# Changing a nanobody's interface with the toxin CcdB

Target, toxin CcdB from an unclassified Endozoicomonas: MSQFDVCLNTADNADKYPYIVVLQSSLIQFDDQSVVAPLSRSNRYKKALQVCPQTVVDDEEWMLVIPQLAAIPNHFIGKKVASMQEQRSNIISAIDRLFTGIG

Starting nanobody, numbered sequentially along the chain: QVQLQESGGGLVQPGGSLRLSCAASGFTIRSYAMYWVRQAPEKGLEWVSTIMSKSGTTYYKDSVKGRFTVSRDNAKNTLYLQMNSLKPEDAAQYYCARLGLDFDKGSYELYRGQGTQVTVSS

Predicted starting complex, target first:
């Protein structure tokens, strides 16, 4: 598991959020958990694309919902199915904008 | 009250088979994604398999894919793990589990039973 991996969500909300993205750097490991955010296809996030970077998984478009963060145990982060490494710049900017309002 | 009870563990020789059972009460097992996880001595908890609530789609850790099969019986409210071609590295305490995750609260909760021991001796 590495930063920006797109992984299966194996939690009980997986029907609503089938994929999660690892946001925590692999260089920072604290308490055997990682910060993640979900992918969503909801149209409600299209007006907030500066904090919801887009990607394609399984030939469908998804938005990474940076504002909906959770720290979960590493053991429950599912199988990697894609990577958002190519969107690293956009993800970092979304995180900065969420917390500072600048970007 | 949510309760999970694992059974079916035991001692088996390498290459052998076991079927684990997980009886659920306090909730309908079909309504939730369900997991098999395991823990060997001096190791952390390891994900083994998932069965999704809606689709019934199954997922497996790579090292068990093709050897293990997760399934459920909705009439008995029971989850199963069929384990074939068992290897010494499969020896562990096995748990069925349900993970509650709420992105609005940023929190999670793990529900599991007491586990059932699988021992593989050569």
């Amino acid at each position: 598991m590495s930063q920006f991996d797109v992984c299966l969500n194996t939690a009980d909300n997986a029907d609503k959020y089938p994929y999660i993205v690892v946001l925590q750097s692999s260089l920072i490991q604290f308490d055997d958990q990682s910060v993640v955010a979900p992918l969503s296809r909801s149209n409600r996030y299209k007006k907030a694309l500066q904090v919801c970077p887009q990607t394609v998984v399984d030939d469908e478009e998804w938005m990474l919902v940076i504002p909906q963060l959770a720290a979960i145990p590493n053991h429950f982060i599912g199988k990697k199915v894609a990577s958002m490494q190519e969107q690293r710049s956009n993800i970092i900017s979304a995180i900065d904008r969420l917390f500072t309002g600048i970007g | 009250q949510v309760q999970l009870q694992e059974s079916g563990g035991g001692l088996v020789q390498p290459g052998g088979s076991l079927r684990l059972s997980c009886a659920a009460s306090g909730f309908t097992i079909r309504s939730y994604a369900m997991y098999w996880v395991r823990q060997a001595p001096e190791k952390g908890l390891e994900w083994v398999s998932t069965i999704m609530s809606k689709s019934g789609t199954t997922y497996y850790k790579d090292s068990v894919k093709g050897r293990f099969t997760v399934s459920r019986d909705n009439a008995k409210n029971t989850l199963y793990l069929q384990m074939n071609s068992l290897k010494p590295e499969d020896a562990a305490q096995y748990y069925c589990a349900r993970l509650g995750l709420d992105f609005d609260k940023g929190s999670y909760e793990l529900y599991r039973g007491q586990g059932t021991q699988v021992t593989v001796s050569s």

All structures and outcomes here are computed predictions, not measurements, so real binding may differ.

## Variant 1: M52R and S53G

With M52R and S53G in CDR2, predicted binding is weaker than for the starting design, our first baseline. Met52 originally rests against target Ala14, while Ser53 hydrogen-bonds to target Asp15. Arginine puts a charge at a nonpolar contact and glycine removes the hydroxyl. Either could matter, but the variant has no reliable pose to inspect.

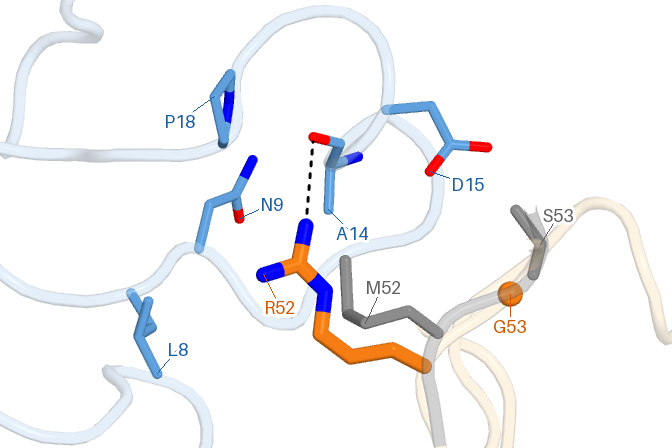
M52R and S53G near target Ala14 and Asp15, with old side chains in gray, new ones in orange and target residues in blue. Throughout, dashed lines are the polar contacts of just the one model drawn; the discussion ignores those that don't recur across predictions.

## Variant 2: S53T and F103I

Pairing S53T with F103I is predicted to be harmful. In the baseline, CDR3's Phe103 nestles among target Tyr17, Ile20, Val36, Pro38, Gln68 and Ala70. Threonine keeps a hydroxyl at 53, so I suspect isoleucine's inability to cover this patch as a flat ring does. The changes come together, though, and the new contacts are uncertain.

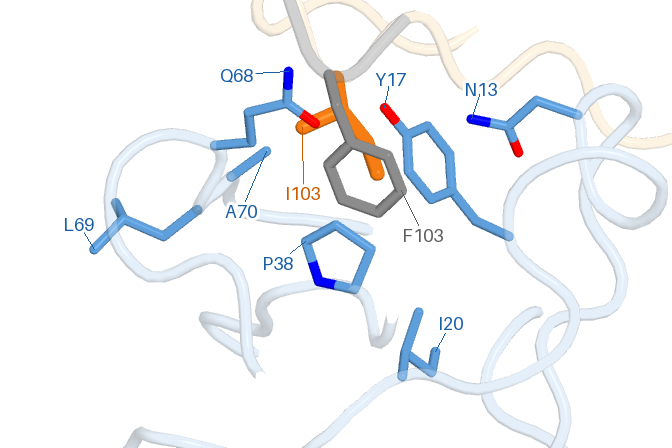
F103I among target Tyr17, Ile20, Pro38, Gln68 and Ala70.

## Variant 3: Y108P

Y108P, alone in CDR3, weakens predicted binding. Tyr108 hydrogen-bonds to target Gln33 and lies against target Ile72 and Pro73. Proline offers neither the hydroxyl nor the aromatic surface, and it constrains the backbone. Lost contacts or a distorted loop could explain why the nanobody no longer docks convincingly.

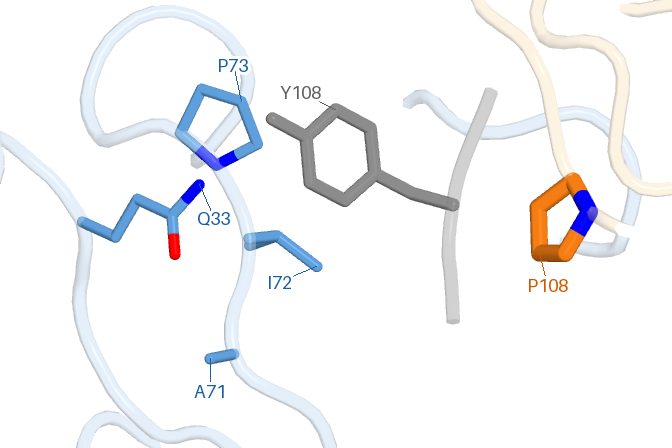
Y108P overlaid on the baseline pose, beside target Gln33, Ile72 and Pro73.

## Variant 4: L101Y and F103T

Predicted binding is weaker when L101Y accompanies F103T. CDR3's Leu101 contacts target Ala11, Asn13 and Ile72, and its backbone hydrogen-bonds to target Asp12 and Asn13. Tyrosine may crowd this site, while threonine at 103 probably leaves much of the ring's patch uncovered. The modelled complex is too uncertain to show either effect.

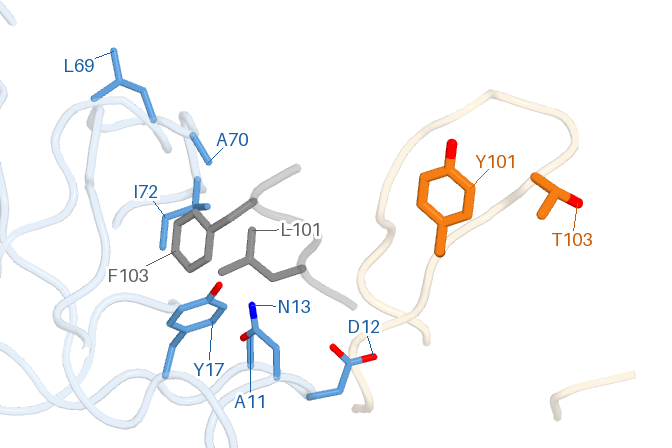
L101Y and F103T overlaid on the baseline pose, near target Ala11, Asn13, Tyr17 and Ile72.

## Variant 5: L101F

On its own, L101F is predicted to be harmful. Leucine's fit against target Ala11 and Ile72 gives way to an unresolved interface. Since phenylalanine is also hydrophobic, size or shape is the likely problem: a rigid ring might push the loop away from its backbone hydrogen bonds.

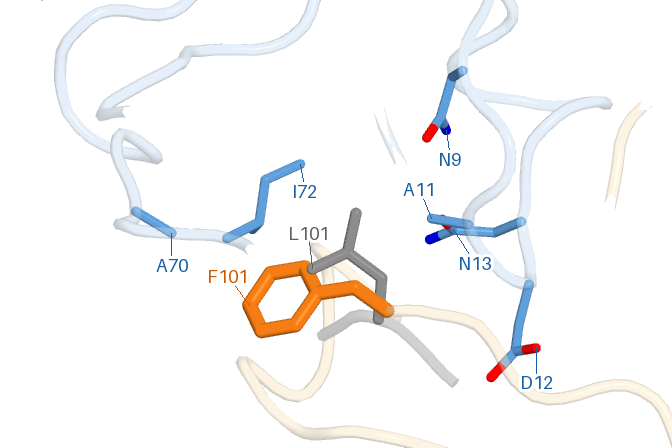
L101F beside target Ala11, Asp12, Asn13 and Ile72.

## Variant 6: T50S and L101Q

T50S with L101Q gives weaker predicted binding. Thr50 in CDR2 only grazes target Thr10, so serine has little direct contact to lose. Glutamine at 101 would bring a polar amide to the nonpolar side chains of target Ala11 and Ile72. That seems the likelier cost, although no dependable pose backs it up.

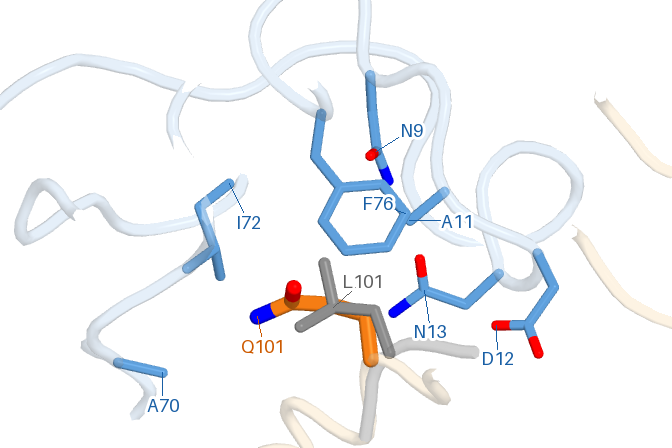
L101Q near target Ala11, Asn13, Ile72 and Phe76.

## Variant 7: S53K and F103N

The combination of S53K and F103N is predicted to be harmful. Lysine could in principle replace serine's hydrogen bond to target Asp15 with a salt bridge, but no trustworthy arrangement emerges. Small, polar asparagine also looks like a poor substitute for a ring lying against target Tyr17 and Pro38.

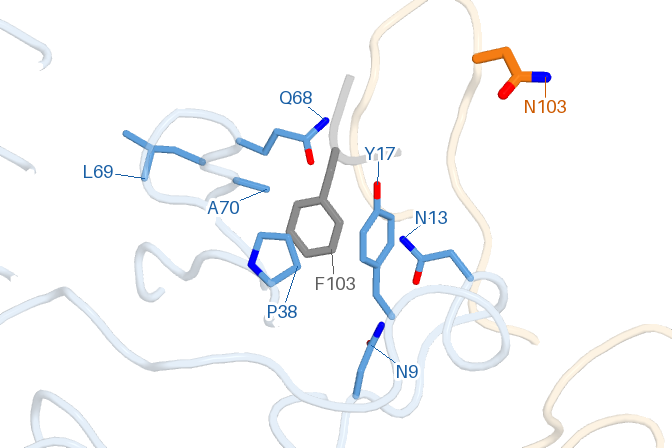
F103N overlaid on the baseline pose, among target Tyr17, Pro38, Gln68 and Ala70.

## Variant 8: S53A and L101I

With S53A and L101I, predicted binding is stronger, and both changes enter the baseline. Ala53 gives up the hydrogen bond to target Asp15 and makes no lasting contact. Ile101 keeps the packing with target Ala11 and Ile72 and the backbone hydrogen bond to target Asn13, but loses leucine's other contacts.

Elsewhere, binder Ala33 now meets target Thr10, binder Tyr35 loses its bond to that residue's backbone, and binder Phe103 parts from target Val36. The contacts alone do not explain the gain. Beta-branched isoleucine may steady the loop, but neither change is tested alone.

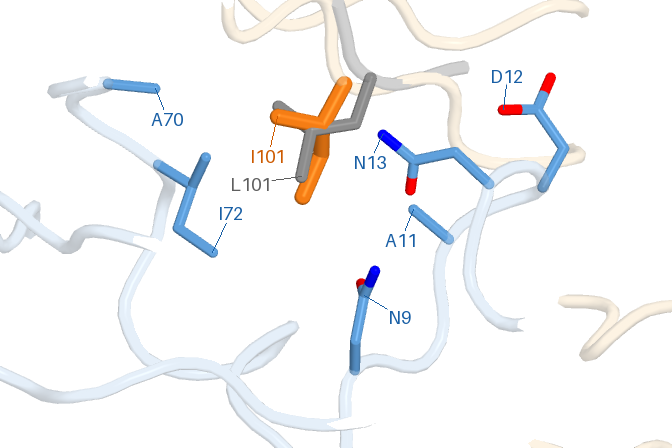
L101I beside target Ala11, Asp12, Asn13 and Ile72.

## Variant 9: I101D and F103S

Against the updated baseline, I101D plus F103S makes predicted binding much weaker. Aspartate would bury a charge where isoleucine meets target Ala11 and Ile72, and serine is too small to span the patch around target Tyr17. Removing both hydrophobic anchors plausibly explains the lack of a settled pose.

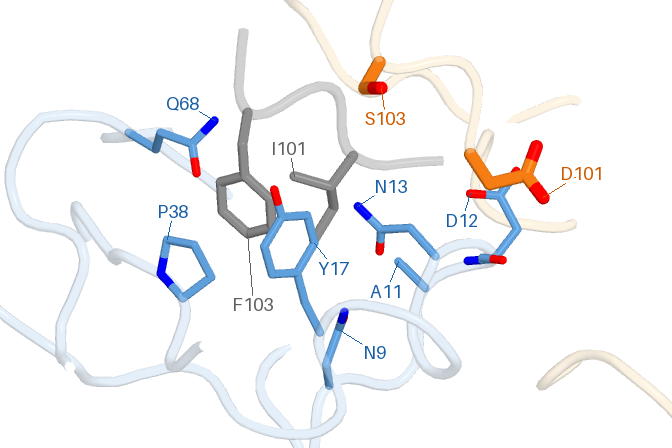
I101D and F103S overlaid on the baseline pose, near target Ala11, Asp12, Tyr17 and Pro38.

## Variant 10: I101L and F103L

I101L together with F103L is predicted to be very harmful. No clear interface survives, although both side chains remain hydrophobic. Leucine at 101 is compatible with docking in the starting design, so suspicion falls on 103, where leucine may not reproduce the ring's fit against target Tyr17, Ile20 and Pro38. Reverting 101 may contribute too.

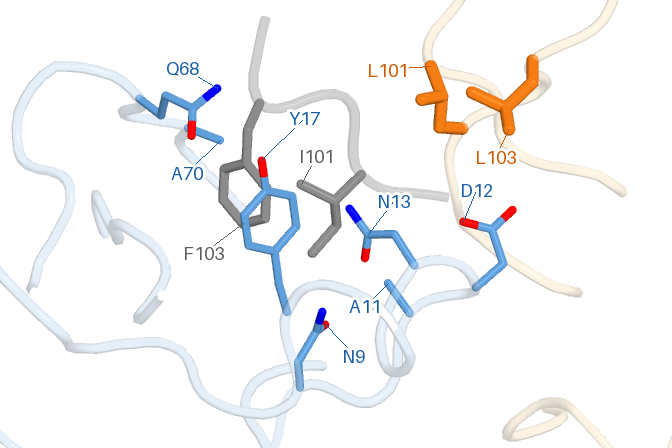
I101L and F103L overlaid on the baseline pose, near target Ala11, Asn13, Tyr17 and Ala70.

## Variant 11: Y32D and F103P

Predicted binding is far weaker for Y32D with F103P. Tyr32 in CDR1 leans on target Asp12, which could repel an aspartate in its place. Proline at 103 removes the aromatic contacts and may bend CDR3. Both explanations are inferences, as the variant cannot be placed reliably.

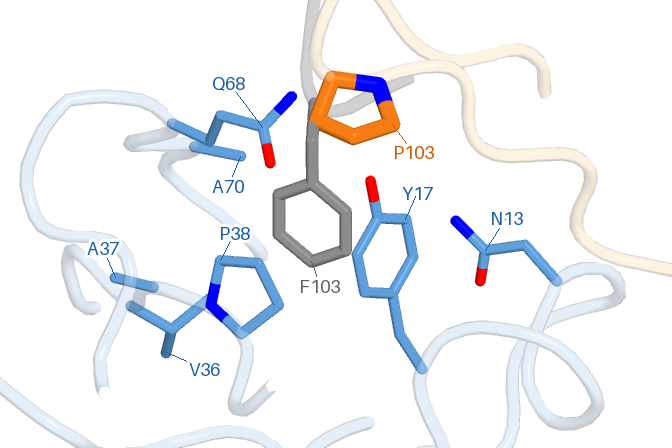
F103P overlaid on the baseline pose, among target Tyr17, Val36, Pro38 and Gln68.

## Variant 12: L99W

The single change L99W is predicted to be very harmful. CDR3's Leu99 sits against target Ala11 and Phe76, and shares a main-chain hydrogen bond with target Asp12. Tryptophan's contacts cannot be established, but its bulk may keep the two backbones from approaching closely enough to pair.

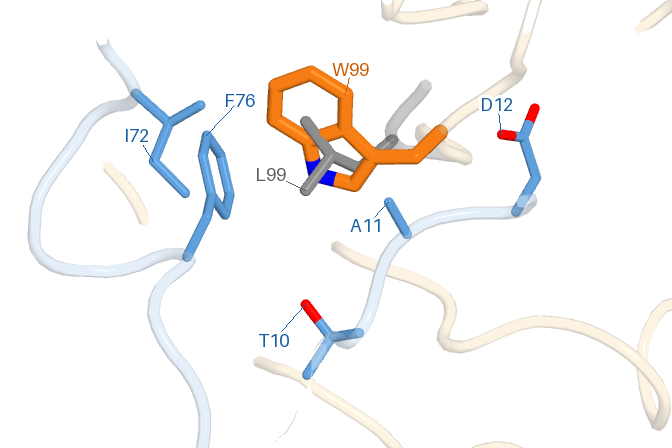
L99W overlaid on the baseline pose, beside target Ala11, Asp12 and Phe76.

## Variant 13: M52E

The single change M52E is predicted to be helpful and is carried forward. In the baseline, Met52 now lies against target Thr10. Glutamate trades that packing for a glancing contact with target Lys79. Attraction between opposite charges is a reasonable explanation, though the contact is too slight to call a salt bridge.

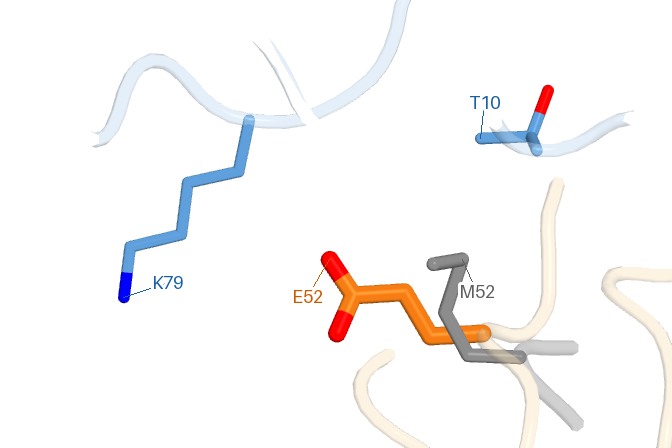
M52E with target Thr10 and Lys79.

## Variant 14: Y32K and A33H

Y32K and A33H in CDR1 leave predicted binding about the same, so neither is kept. Lys32 replaces tyrosine's packing against target Asp12 with a hydrogen bond to its backbone, and His33 contacts target Thr10 as alanine does. Binder Arg98 gains contact with target Asp12, while binder Phe103 loses target Ile20. These exchanges may roughly cancel.

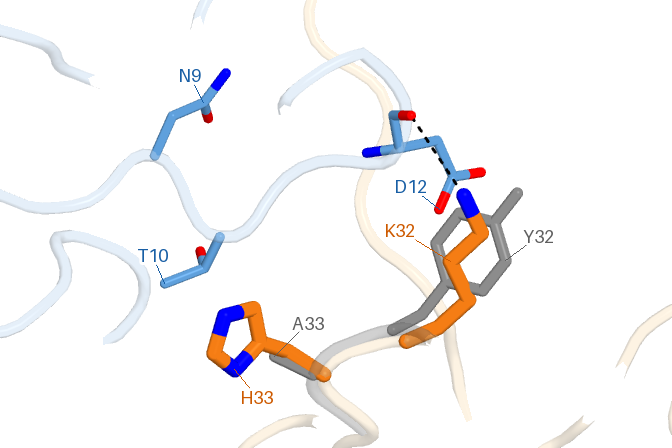
Y32K and A33H near target Asn9, Thr10 and Asp12.

## Variant 15: Y35V and I101Q

Combining Y35V with I101Q makes predicted binding much weaker. In the baseline, Tyr35 of CDR1 hydrogen-bonds to target Thr10 and touches target Phe76. Valine lacks both the hydroxyl and the reach, while glutamine again puts a polar group at the nonpolar 101 site. The resulting pose is doubtful, and either change could be responsible.

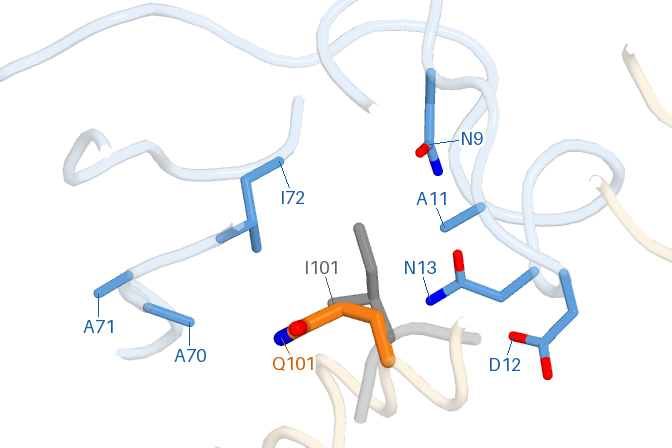
I101Q beside target Ala11, Asn13 and Ile72.

## Variant 16: L99H and G106S

L99H and G106S, both in CDR3, are together predicted to be very harmful. Histidine is more polar and rigid than the leucine that fits against target Ala11 and Phe76. Gly106 skims target Leu69, Ala70 and Ala71, where serine might lack room or alter the turn. No reliable structure helps separate these possibilities.

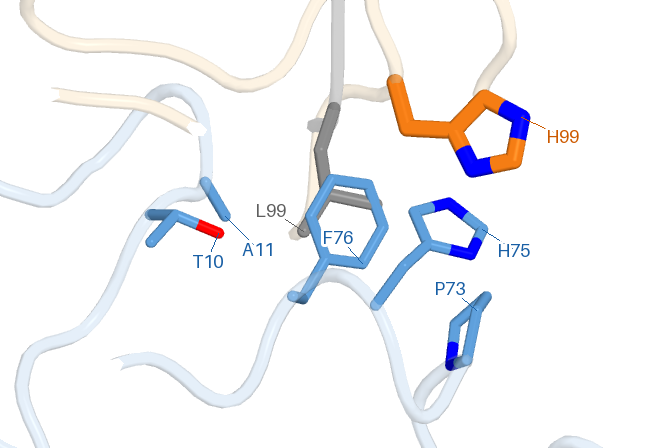
L99H near target Thr10, Ala11, His75 and Phe76.

## Variant 17: G100A

G100A is predicted to be harmless but brings no clear gain, and the baseline stays. Glycine and alanine at this CDR3 position both just brush target Ala11 and Asp12, so the added methyl apparently fits without making a useful contact.

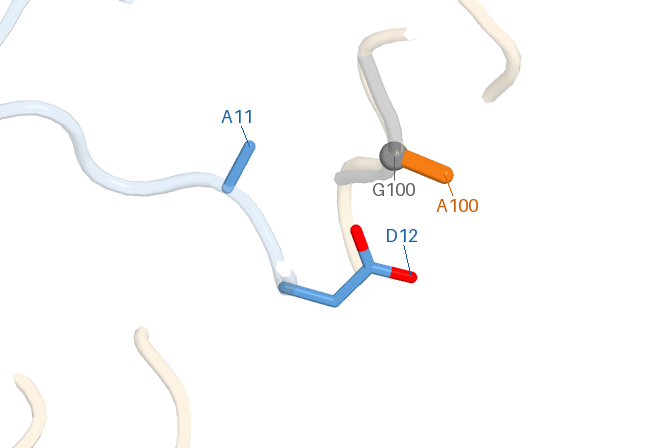
G100A beside target Ala11 and Asp12.

## Variant 18: S31N

Predicted binding is essentially unchanged by S31N, which is not adopted. Neither serine nor asparagine at this CDR1 position consistently reaches the target, so swapping one small polar group for another probably matters little.

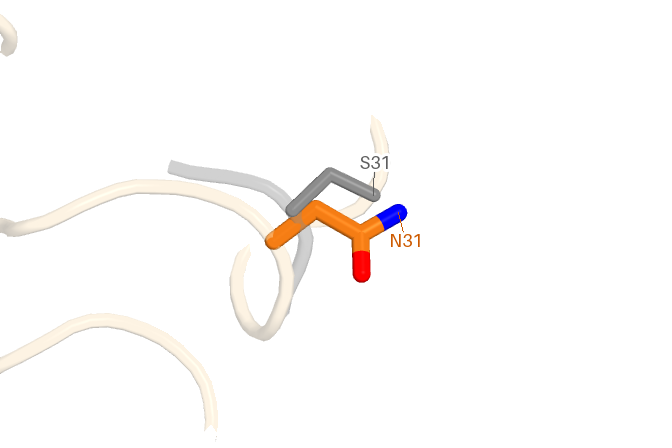
S31N, with no target residue close enough to be drawn.

## Variant 19: G100A and Y111H

With G100A and Y111H, predicted binding is stronger, and both join the baseline. Ala100 still only brushes target Ala11 and Asp12. At the end of CDR3, Tyr111 has a marginal contact with target Asp12, whereas His111 has no persistent target contact.

Because G100A alone is neutral on the same baseline, the gain points to Y111H, possibly in cooperation with Ala100. The contacts do not explain it, though an effect on loop shape is conceivable.

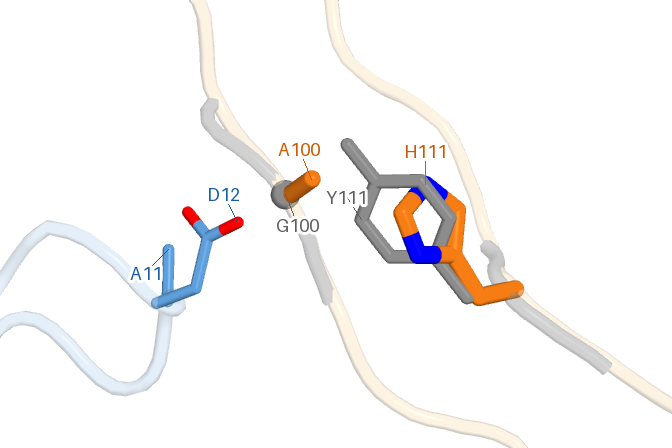
G100A and Y111H near target Ala11 and Asp12.

## The resulting design

The best design overall carries M52E, S53A, G100A, L101I and Y111H: QVQLQESGGGLVQPGGSLRLSCAASGFTIRSYAMYWVRQAPEKGLEWVSTIEAKSGTTYYKDSVKGRFTVSRDNAKNTLYLQMNSLKPEDAAQYYCARLAIDFDKGSYELHRGQGTQVTVSS

Its predicted binding is much stronger than the starting nanobody's, although confidence in the modelled interface is only moderate.

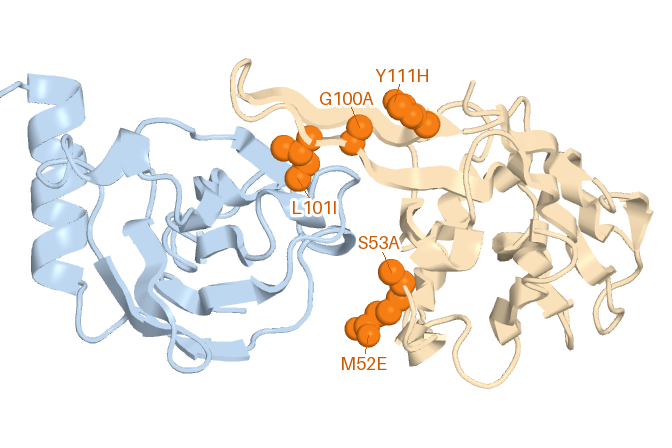
The whole final complex, with the target in pale blue, the binder in pale orange and side chains that differ from the start as orange spheres.

## What CcdB wants from a binder

The predictions favor a CDR3 with hydrophobic side chains of particular shapes. Phe103 covers target Tyr17, Ile20, Pro38, Gln68 and Ala70. Every variant replacing it fares worse, though each also carries a second change. Positions 99 and 101 suit medium aliphatic residues, with Leu99 and Ile101 meeting target Ala11 while their backbones hydrogen-bond to target Asp12 and Asn13, respectively.

Around that core, binder Tyr108 covers target Ile72 and Pro73, binder Tyr35 and Leu110 meet target Phe76, and framework Trp47 rests against target His75. Binder Tyr35 and Asp104 add hydrogen bonds to target Thr10 and Gln68, respectively, and binder Arg98 forms a salt bridge with target Asp12.

At the binder's edges, the predictions favor glutamate at 52, near target Lys79, accept alanine at 53, and prefer histidine at 111 alongside Ala100. Positions 31 to 33 tolerate the changes tried. The predictions argue against aromatic or polar residues at 99 and 101, losing the ring at 103, and proline at 108.